Scientist: The target is a type II toxin-antitoxin system RelE/ParE family toxin from Cyclobacteriaceae.

Its sequence is: MGKPEIIWDVKARNSLKKQIDHIKKDSLQAAEKIRDDIFDILDDLPANPLKFPSDKFKTDNDGNSRAFEKHGLRIAYLVSESYIKILRVRHVKQEPQQY

The starting minibinder is: MYEEVKRELMKVLRELEKRKDLSALDIYIELLFDILEYISKNVKDEKEKDRLADEFSLILNPIRRRLKAREERRRRRQ

Colleague: All the structures and binding outcomes here are computed predictions, with no experiment behind them.

Scientist: The first mutant changes binder glutamate 37 to asparagine and arginine 64 to leucine. The old residues form salt bridges with target Arg13 and Asp43, respectively. How does it compare with the start, our baseline?

Colleague: It probably underperforms by a wide margin. Neither replacement keeps a steady contact, and binder Phe33 loses target Leu16. The missing charge pairs are the likely cause, though their effects can't be separated.

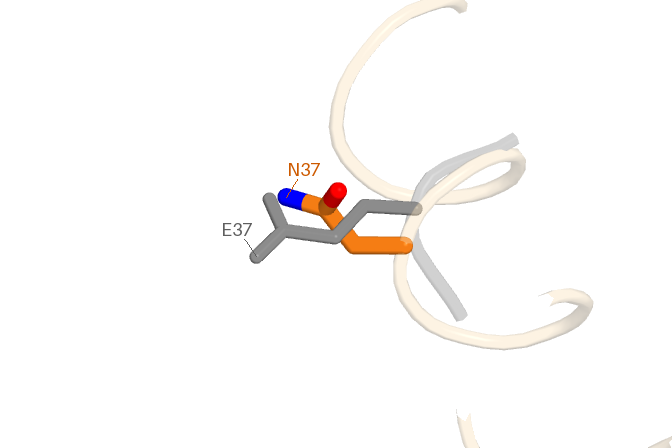
Glutamate 37 to asparagine, with the old binder laid onto the new pose, the old side chain gray and the new orange; target residues, blue elsewhere, are too distant to draw. The close-ups each come from a single predicted structure, whose polar contacts are dashed; the discussion ignores those that don't recur across predictions.

Scientist: What do phenylalanine 33 to tryptophan and aspartate 54 to valine do to binding? Phe33 rests against target Arg13, Leu16 and Lys17, with a backbone hydrogen bond to Arg13. Asp54 touches target Ile7 and pairs with Lys85.

Colleague: Predicted binding holds steady, so the baseline stays. Trp33 keeps those contacts and adds target Phe39, while Val54 keeps Ile7 but loses the salt bridge. A gain may offset a loss, or both may matter little.

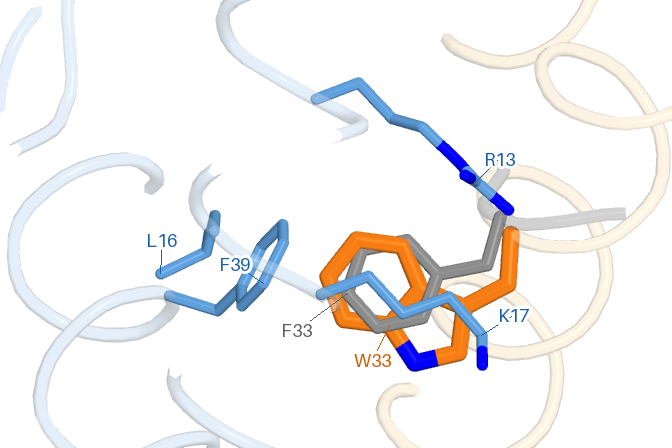
Phenylalanine 33 to tryptophan, with target Arg13, Leu16, Lys17 and Phe39.

Scientist: How does phenylalanine 33 to tryptophan fare alongside serine 57 to glutamate? Ser57 lies against target Ile7 and hydrogen-bonds to the backbone of Trp8.

Colleague: It's predicted to fare far worse, with no reliable bound arrangement. Since tryptophan is tolerated in the previous mutant, I suspect Glu57. It is longer than serine, charged, and lacks the hydroxyl that suits this spot against the target's backbone.

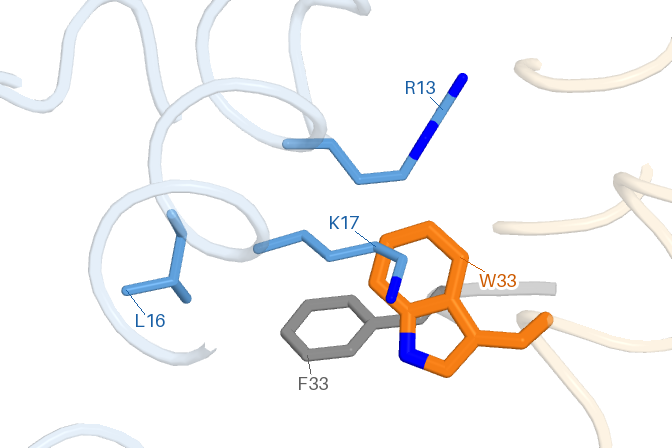
Phenylalanine 33 to tryptophan, with target Arg13, Leu16 and Lys17.

Scientist: Would lysine 49 to glutamine with leucine 58 to glutamine make a stronger or weaker binder? Lys49 grazes target Val10, and Leu58 sits against target Glu5, Ile7 and Tyr83.

Colleague: Weaker, by prediction. Gln49 still grazes Val10, but Gln58 holds only Ile7, although binder Asn61 now leans on target Glu5. A polar amide may be poorly suited to the largely hydrophobic patch that leucine covers.

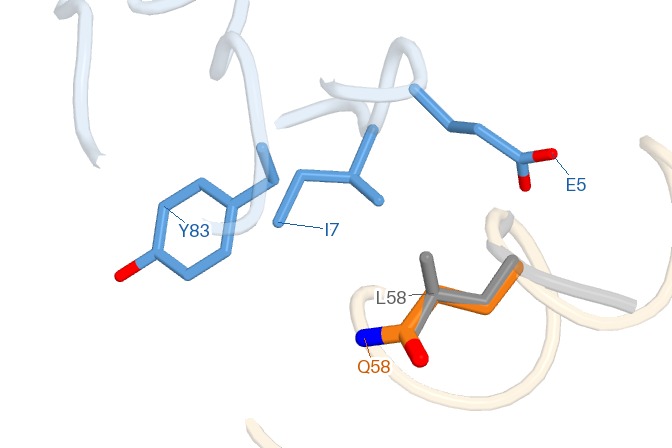
Leucine 58 to glutamine, with target Glu5, Ile7 and Tyr83.

Scientist: Evaluate glutamate 37 to lysine with asparagine 61 to isoleucine. Glu37 pairs with target Arg13, while Asn61 hydrogen-bonds to target Glu5 and the backbone of Ile6.

Colleague: It probably falls far below the baseline, and its placement is uncertain. Lysine would put a positive charge near Arg13, and isoleucine's side chain cannot form hydrogen bonds. Either could be responsible.

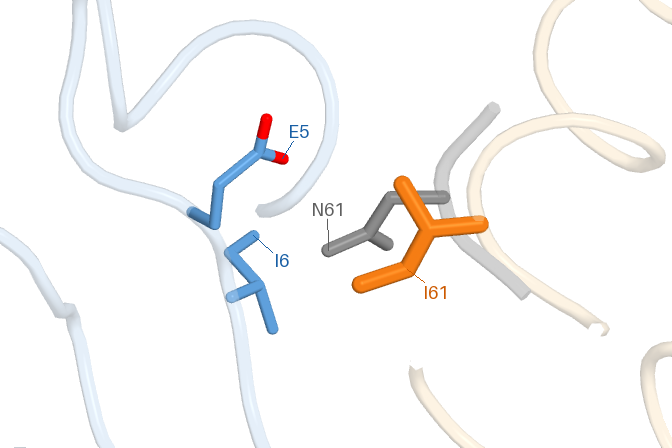
Asparagine 61 to isoleucine, laid onto the baseline pose, with target Glu5 and Ile6.

Scientist: What happens with phenylalanine 33 to tyrosine and lysine 68 to leucine? The ring contacts target Arg13, Leu16 and Lys17, and the lysine pairs with target Asp43.

Colleague: Modelled binding weakens sharply. Tyr33 loses Leu16, Leu68 has no lasting contact, and binder Leu32 comes away from target Phe39. Tyrosine's hydroxyl may fit poorly near the nonpolar Leu16, though this pair doesn't isolate that effect.

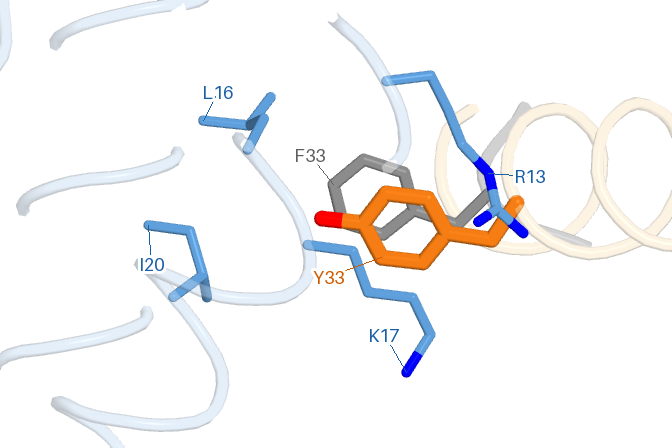
Phenylalanine 33 to tyrosine, with target Arg13, Leu16, Lys17 and Ile20.

Scientist: How does isoleucine 29 to valine fare with aspartate 50 to serine? Ile29 lies against target Arg35 and Phe39, and Asp50 has no steady partner on the target.

Colleague: It's predicted to fare better, and both changes enter the baseline. Val29 keeps the same partners, and Ser50 just brushes target Lys85. Binder Leu25 gains target Arg35, while binder Leu32 loses Phe39. Binder Asp26 trades one like-charged neighbor, target Asp36, for another, Glu32. These mixed shifts don't clearly explain the gain.

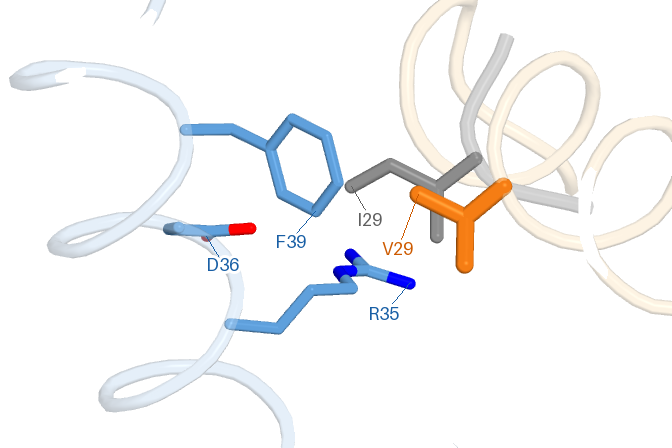
Isoleucine 29 to valine, with target Arg35, Asp36 and Phe39.

Scientist: Stronger or weaker with leucine 32 to isoleucine and alanine 53 to methionine? Leu32 rests on target Trp8, and Ala53 lightly touches target Trp8 and Val10.

Colleague: I'd expect much weaker binding, and no dependable pose emerges. Both changes alter the shape presented to Trp8, so isoleucine's branch near the backbone or methionine's length could spoil a close fit.

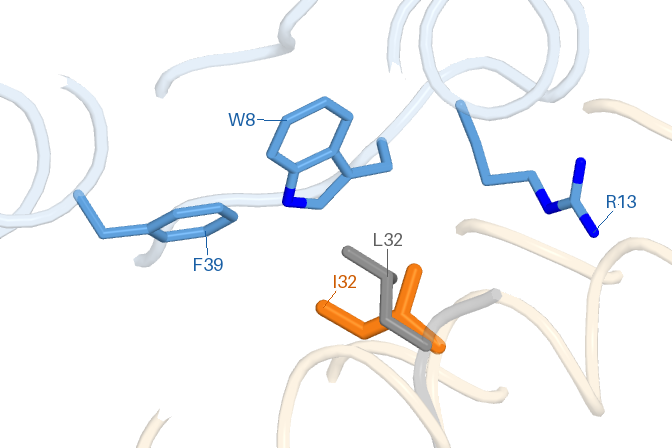
Leucine 32 to isoleucine, laid onto the baseline pose, with target Trp8, Arg13 and Phe39.

Scientist: Assess proline 62 to alanine with arginine 64 to glutamine. Pro62 has no stable target contact, while Arg64 pairs with target Asp43.

Colleague: It probably trails the baseline badly. Neither new residue holds the target, the binder shifts, and its Leu25 loses target Arg35. Removing positive charge near Asp43 may loosen this design, although replacing proline could also reshape the third helix.

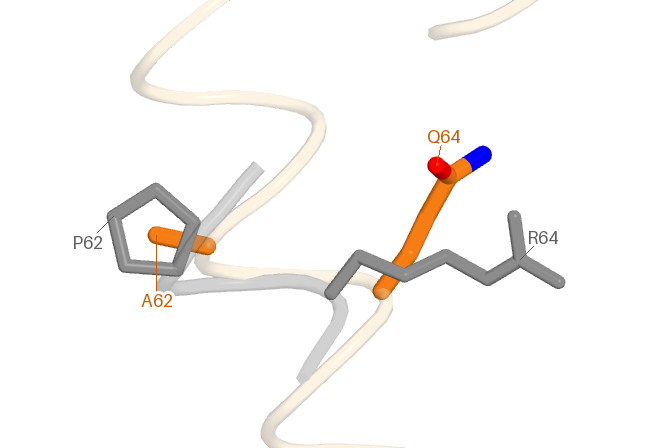
Arginine 64 to glutamine and proline 62 to alanine, with the old binder laid onto the new pose and no target residue near enough to draw.

Scientist: What do glutamate 37 to lysine and leucine 58 to proline do? They replace the partner of target Arg13 and the side chain covering target Glu5, Ile7 and Tyr83.

Colleague: They greatly weaken predicted binding, leaving no trustworthy pose. The charge reversal could repel Arg13, and proline, which lacks a backbone amide hydrogen, could disrupt the binder's third helix.

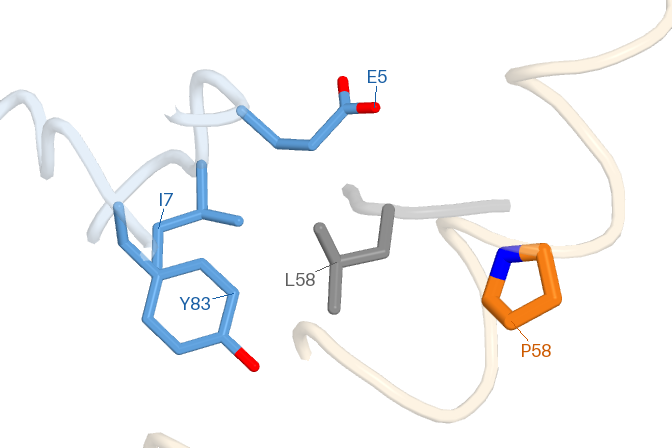
Leucine 58 to proline, laid onto the baseline pose, with target Glu5, Ile7 and Tyr83.

Scientist: How does aspartate 54 to serine fare with leucine 58 to phenylalanine? Both old residues touch target Ile7, and Asp54 also pairs with target Lys85.

Colleague: Far worse in the prediction, with no clear docking position. Valine at 54 gives up that salt bridge in an earlier mutant without obvious cost, so I lean toward the rigid phenylalanine ring crowding its site.

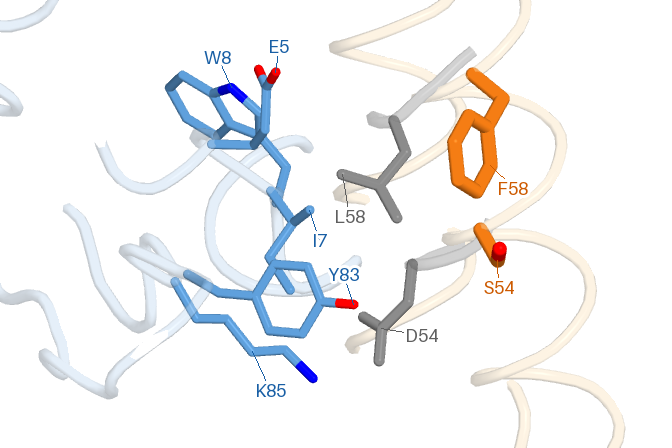
Leucine 58 to phenylalanine and aspartate 54 to serine, laid onto the baseline pose, with target Glu5, Ile7, Trp8, Tyr83 and Lys85.

Scientist: Would you call lysine 49 to tyrosine with arginine 64 to asparagine stronger or weaker? Lys49 skims target Val10, and Arg64 bridges to target Asp43.

Colleague: Much weaker, as modelled, and the contacts are too uncertain to describe. Short, neutral asparagine cannot replace the salt bridge, which this baseline may depend on. The bulky tyrosine could contribute too.

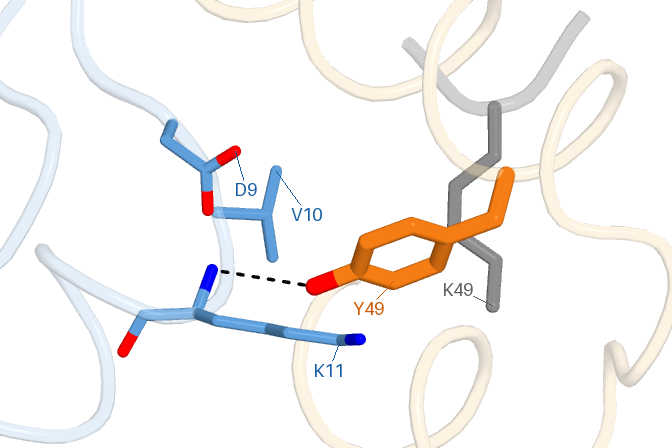
Lysine 49 to tyrosine, with target Asp9, Val10 and Lys11.

Scientist: Weigh phenylalanine 33 to glutamine plus arginine 64 to lysine against the baseline. The ring lies along target Arg13, Leu16 and Lys17, and the arginine meets target Asp43.

Colleague: It probably does far worse, and no convincing complex appears. Glutamine gives up the broad aromatic surface, a plausible cause. Lysine keeps the charge but has different reach and hydrogen-bonding geometry, so I can't assume it's harmless.

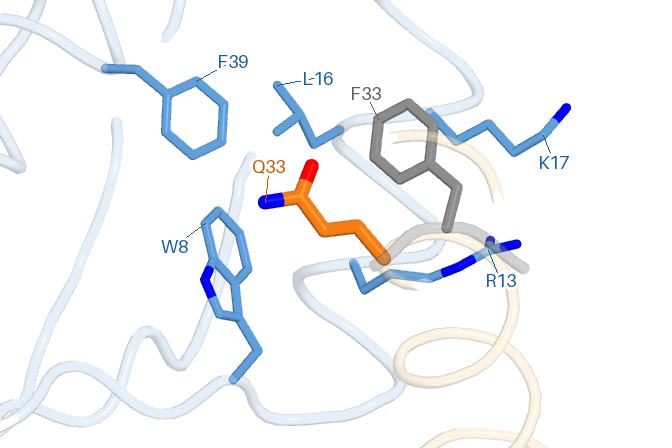
Phenylalanine 33 to glutamine, laid onto the baseline pose, with target Trp8, Arg13, Leu16, Lys17 and Phe39.

Scientist: What do leucine 58 to alanine and lysine 68 to leucine do to binding? Leu58 covers target Glu5, Ile7 and Tyr83, and Lys68 pairs with target Asp43.

Colleague: Nothing notable is predicted, and neither is carried forward. Ala58 only grazes target Ile6 and Ile7, and Leu68 has no steady partner. Binder Ser57 and Asn61 settle against target Trp8 and Glu5, respectively, perhaps compensating. The Lys68 bridge looks dispensable here, and position 58 seems to accept a small, helix-friendly residue more readily than a polar or bulky one.

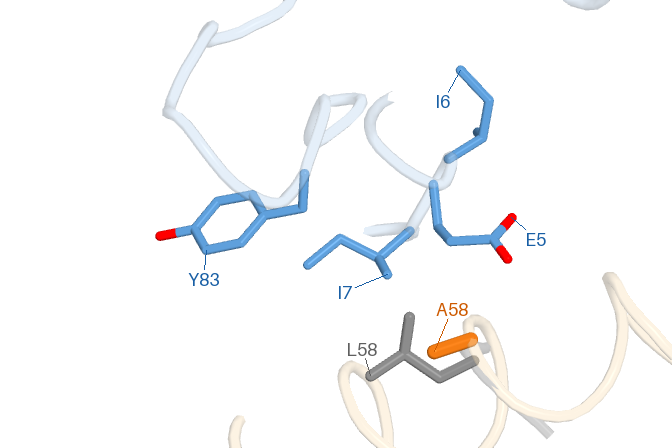
Leucine 58 to alanine, with target Glu5, Ile6, Ile7 and Tyr83.

Scientist: How does phenylalanine 33 to tyrosine fare with alanine 53 to threonine? Phe33 has its usual contacts with target Arg13, Leu16 and Lys17, and Ala53 brushes target Trp8 and Val10.

Colleague: It's predicted to fare worse. Thr53 sits against Val10 and binder Leu32 gains Arg13, but Tyr33 loses Leu16 and the backbone hydrogen bond to Arg13. Leu16 drops out with tyrosine again, suggesting that the hydroxyl keeps the ring from seating well.

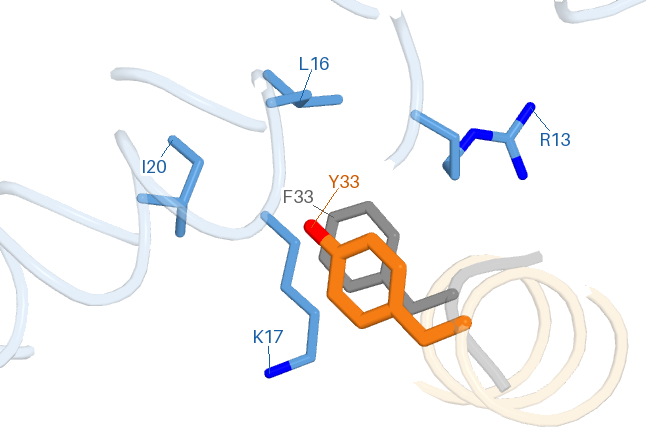
Phenylalanine 33 to tyrosine, with target Arg13, Leu16, Lys17 and Ile20.

Scientist: Stronger or weaker with methionine 10 to glutamate and leucine 25 to glutamine? Met10, in the binder's first helix, makes no steady target contact. Leu25 lies against target Arg35, Asp36 and Phe39.

Colleague: Weaker, by prediction. Gln25 exchanges that packing for a hydrogen bond to Asp36. Binder Leu32 and Phe33 gain Phe39, but binder Asp26 nears the like-charged Asp36, and binder Asp54 loses target Ile7. A neutral hydrogen bond may not repay the lost packing, though Glu10 might also disturb the binder's fold.

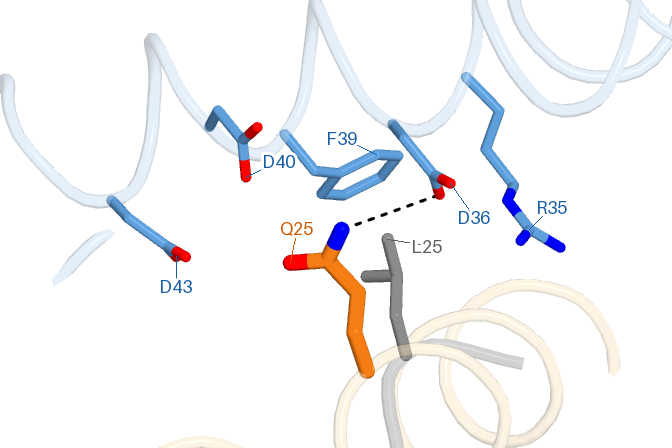
Leucine 25 to glutamine, with target Arg35, Asp36, Phe39, Asp40 and Asp43.

Scientist: Evaluate leucine 25 to arginine with phenylalanine 33 to tryptophan. The leucine touches target Arg35, Asp36 and Phe39, and the ring touches target Arg13, Leu16 and Lys17.

Colleague: It probably outperforms the baseline, and so replaces it. Arg25 keeps Phe39, forms salt bridges with target Asp36, Asp40 and Asp43, and hydrogen-bonds to the Asp36 backbone. Trp33 retains the ring's contacts and reaches target Ile20. Binder Leu32 regains Phe39, while binder Lys68 loses its bridge and binder Asn61 its hydrogen bond to target Glu5. Matching the acidic patch and enlarging the ring could both help, and neither is tested alone.

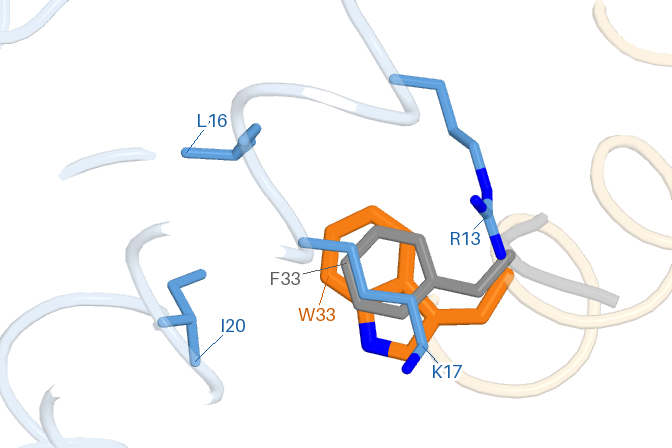
Phenylalanine 33 to tryptophan, with target Arg13, Leu16, Lys17 and Ile20.

Scientist: What do valine 29 to isoleucine and arginine 64 to alanine do? Val29 contacts target Arg35 and Phe39, and Arg64 still pairs with target Asp43.

Colleague: Computed binding stays about level, so the baseline stands. Ile29 keeps the same partners, Ala64 loses the bridge, and binder Asn61 recovers its hydrogen bond to target Glu5. Every earlier mutant lacking Arg64 does far worse, so Arg25, which now also reaches Asp43, may be covering for it.

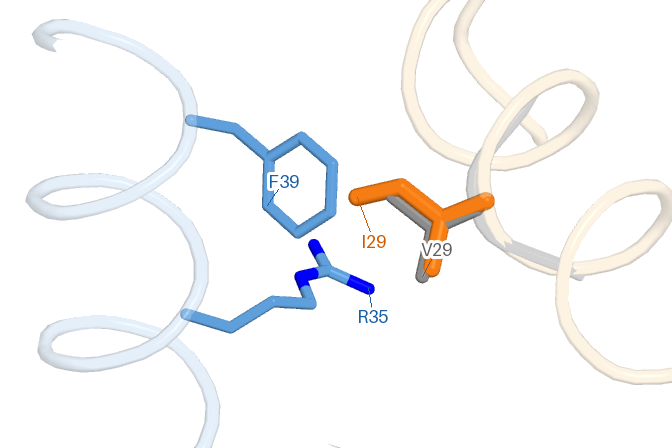
Valine 29 to isoleucine, with target Arg35 and Phe39.

Scientist: How does tryptophan 33 to tyrosine fare with glutamate 37 to leucine? Trp33 spans target Arg13, Leu16, Lys17 and Ile20, and Glu37 pairs with Arg13.

Colleague: It's predicted to fare worse. Tyr33 keeps Arg13 and Lys17 but loses Leu16 and Ile20, and Leu37 hardly reaches Arg13. Reduced hydrophobic contact and the missing salt bridge may both contribute.

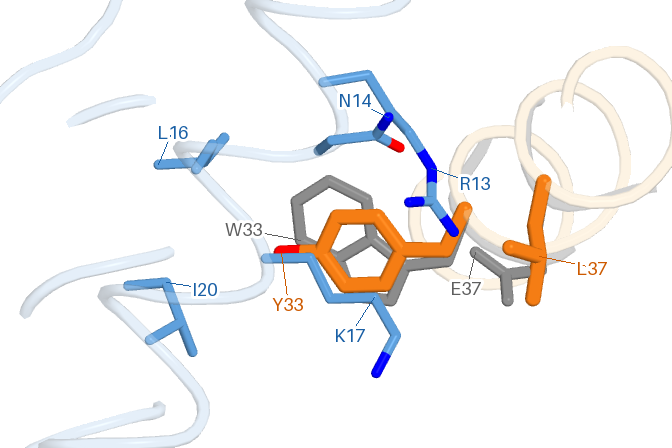
Tryptophan 33 to tyrosine and glutamate 37 to leucine, with target Arg13, Asn14, Leu16, Lys17 and Ile20.

Scientist: Which design is best overall?

Colleague: The one combining isoleucine 29 to valine, aspartate 50 to serine, leucine 25 to arginine and phenylalanine 33 to tryptophan. It is predicted to be far better than the start, with a confidently modelled interface.

Its sequence is: MYEEVKRELMKVLRELEKRKDLSARDIYVELLWDILEYISKNVKDEKEKSRLADEFSLILNPIRRRLKAREERRRRRQ

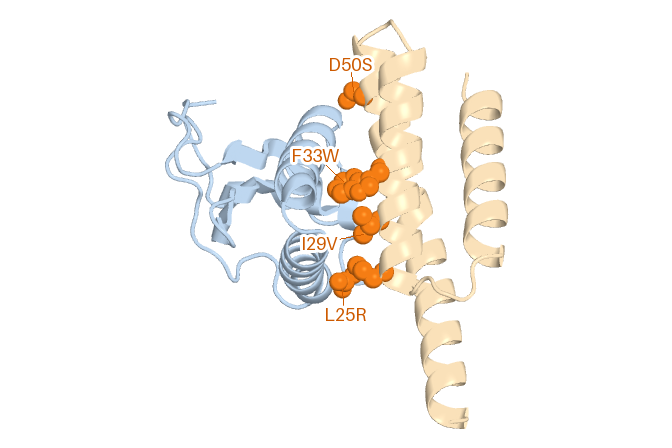
The whole final complex, with the target pale blue, the binder pale orange and the side chains that differ from the start as orange spheres.

Scientist: So what does this target want from a binder?

Colleague: The predictions favor an interface carried by the binder's second and third helices, though paired changes make each position's role an inference. On the second helix, they favor arginine at 25 facing target Asp36, Asp40 and Asp43, and tryptophan or phenylalanine at 33 reaching target Leu16. Glutamate at 37 complements target Arg13. Valine or isoleucine at 29, with Tyr28 and Leu32, covers target Phe39, and Leu32 also meets target Trp8.

On the third helix, they favor serine at 57 and asparagine at 61 for hydrogen bonds to the backbone of the target's strand, a small residue at 53, and leucine or alanine at 58 beside target Ile7. Arginine at 64 seems worth keeping unless Arg25 also serves target Asp43. Binder Asp26 and Arg65 pair with target Arg35 and Glu5, but no mutant tests them.

The predictions argue against tyrosine or glutamine at 33, losing the negative charge at 37, glutamate at 57, and glutamine, proline or phenylalanine at 58.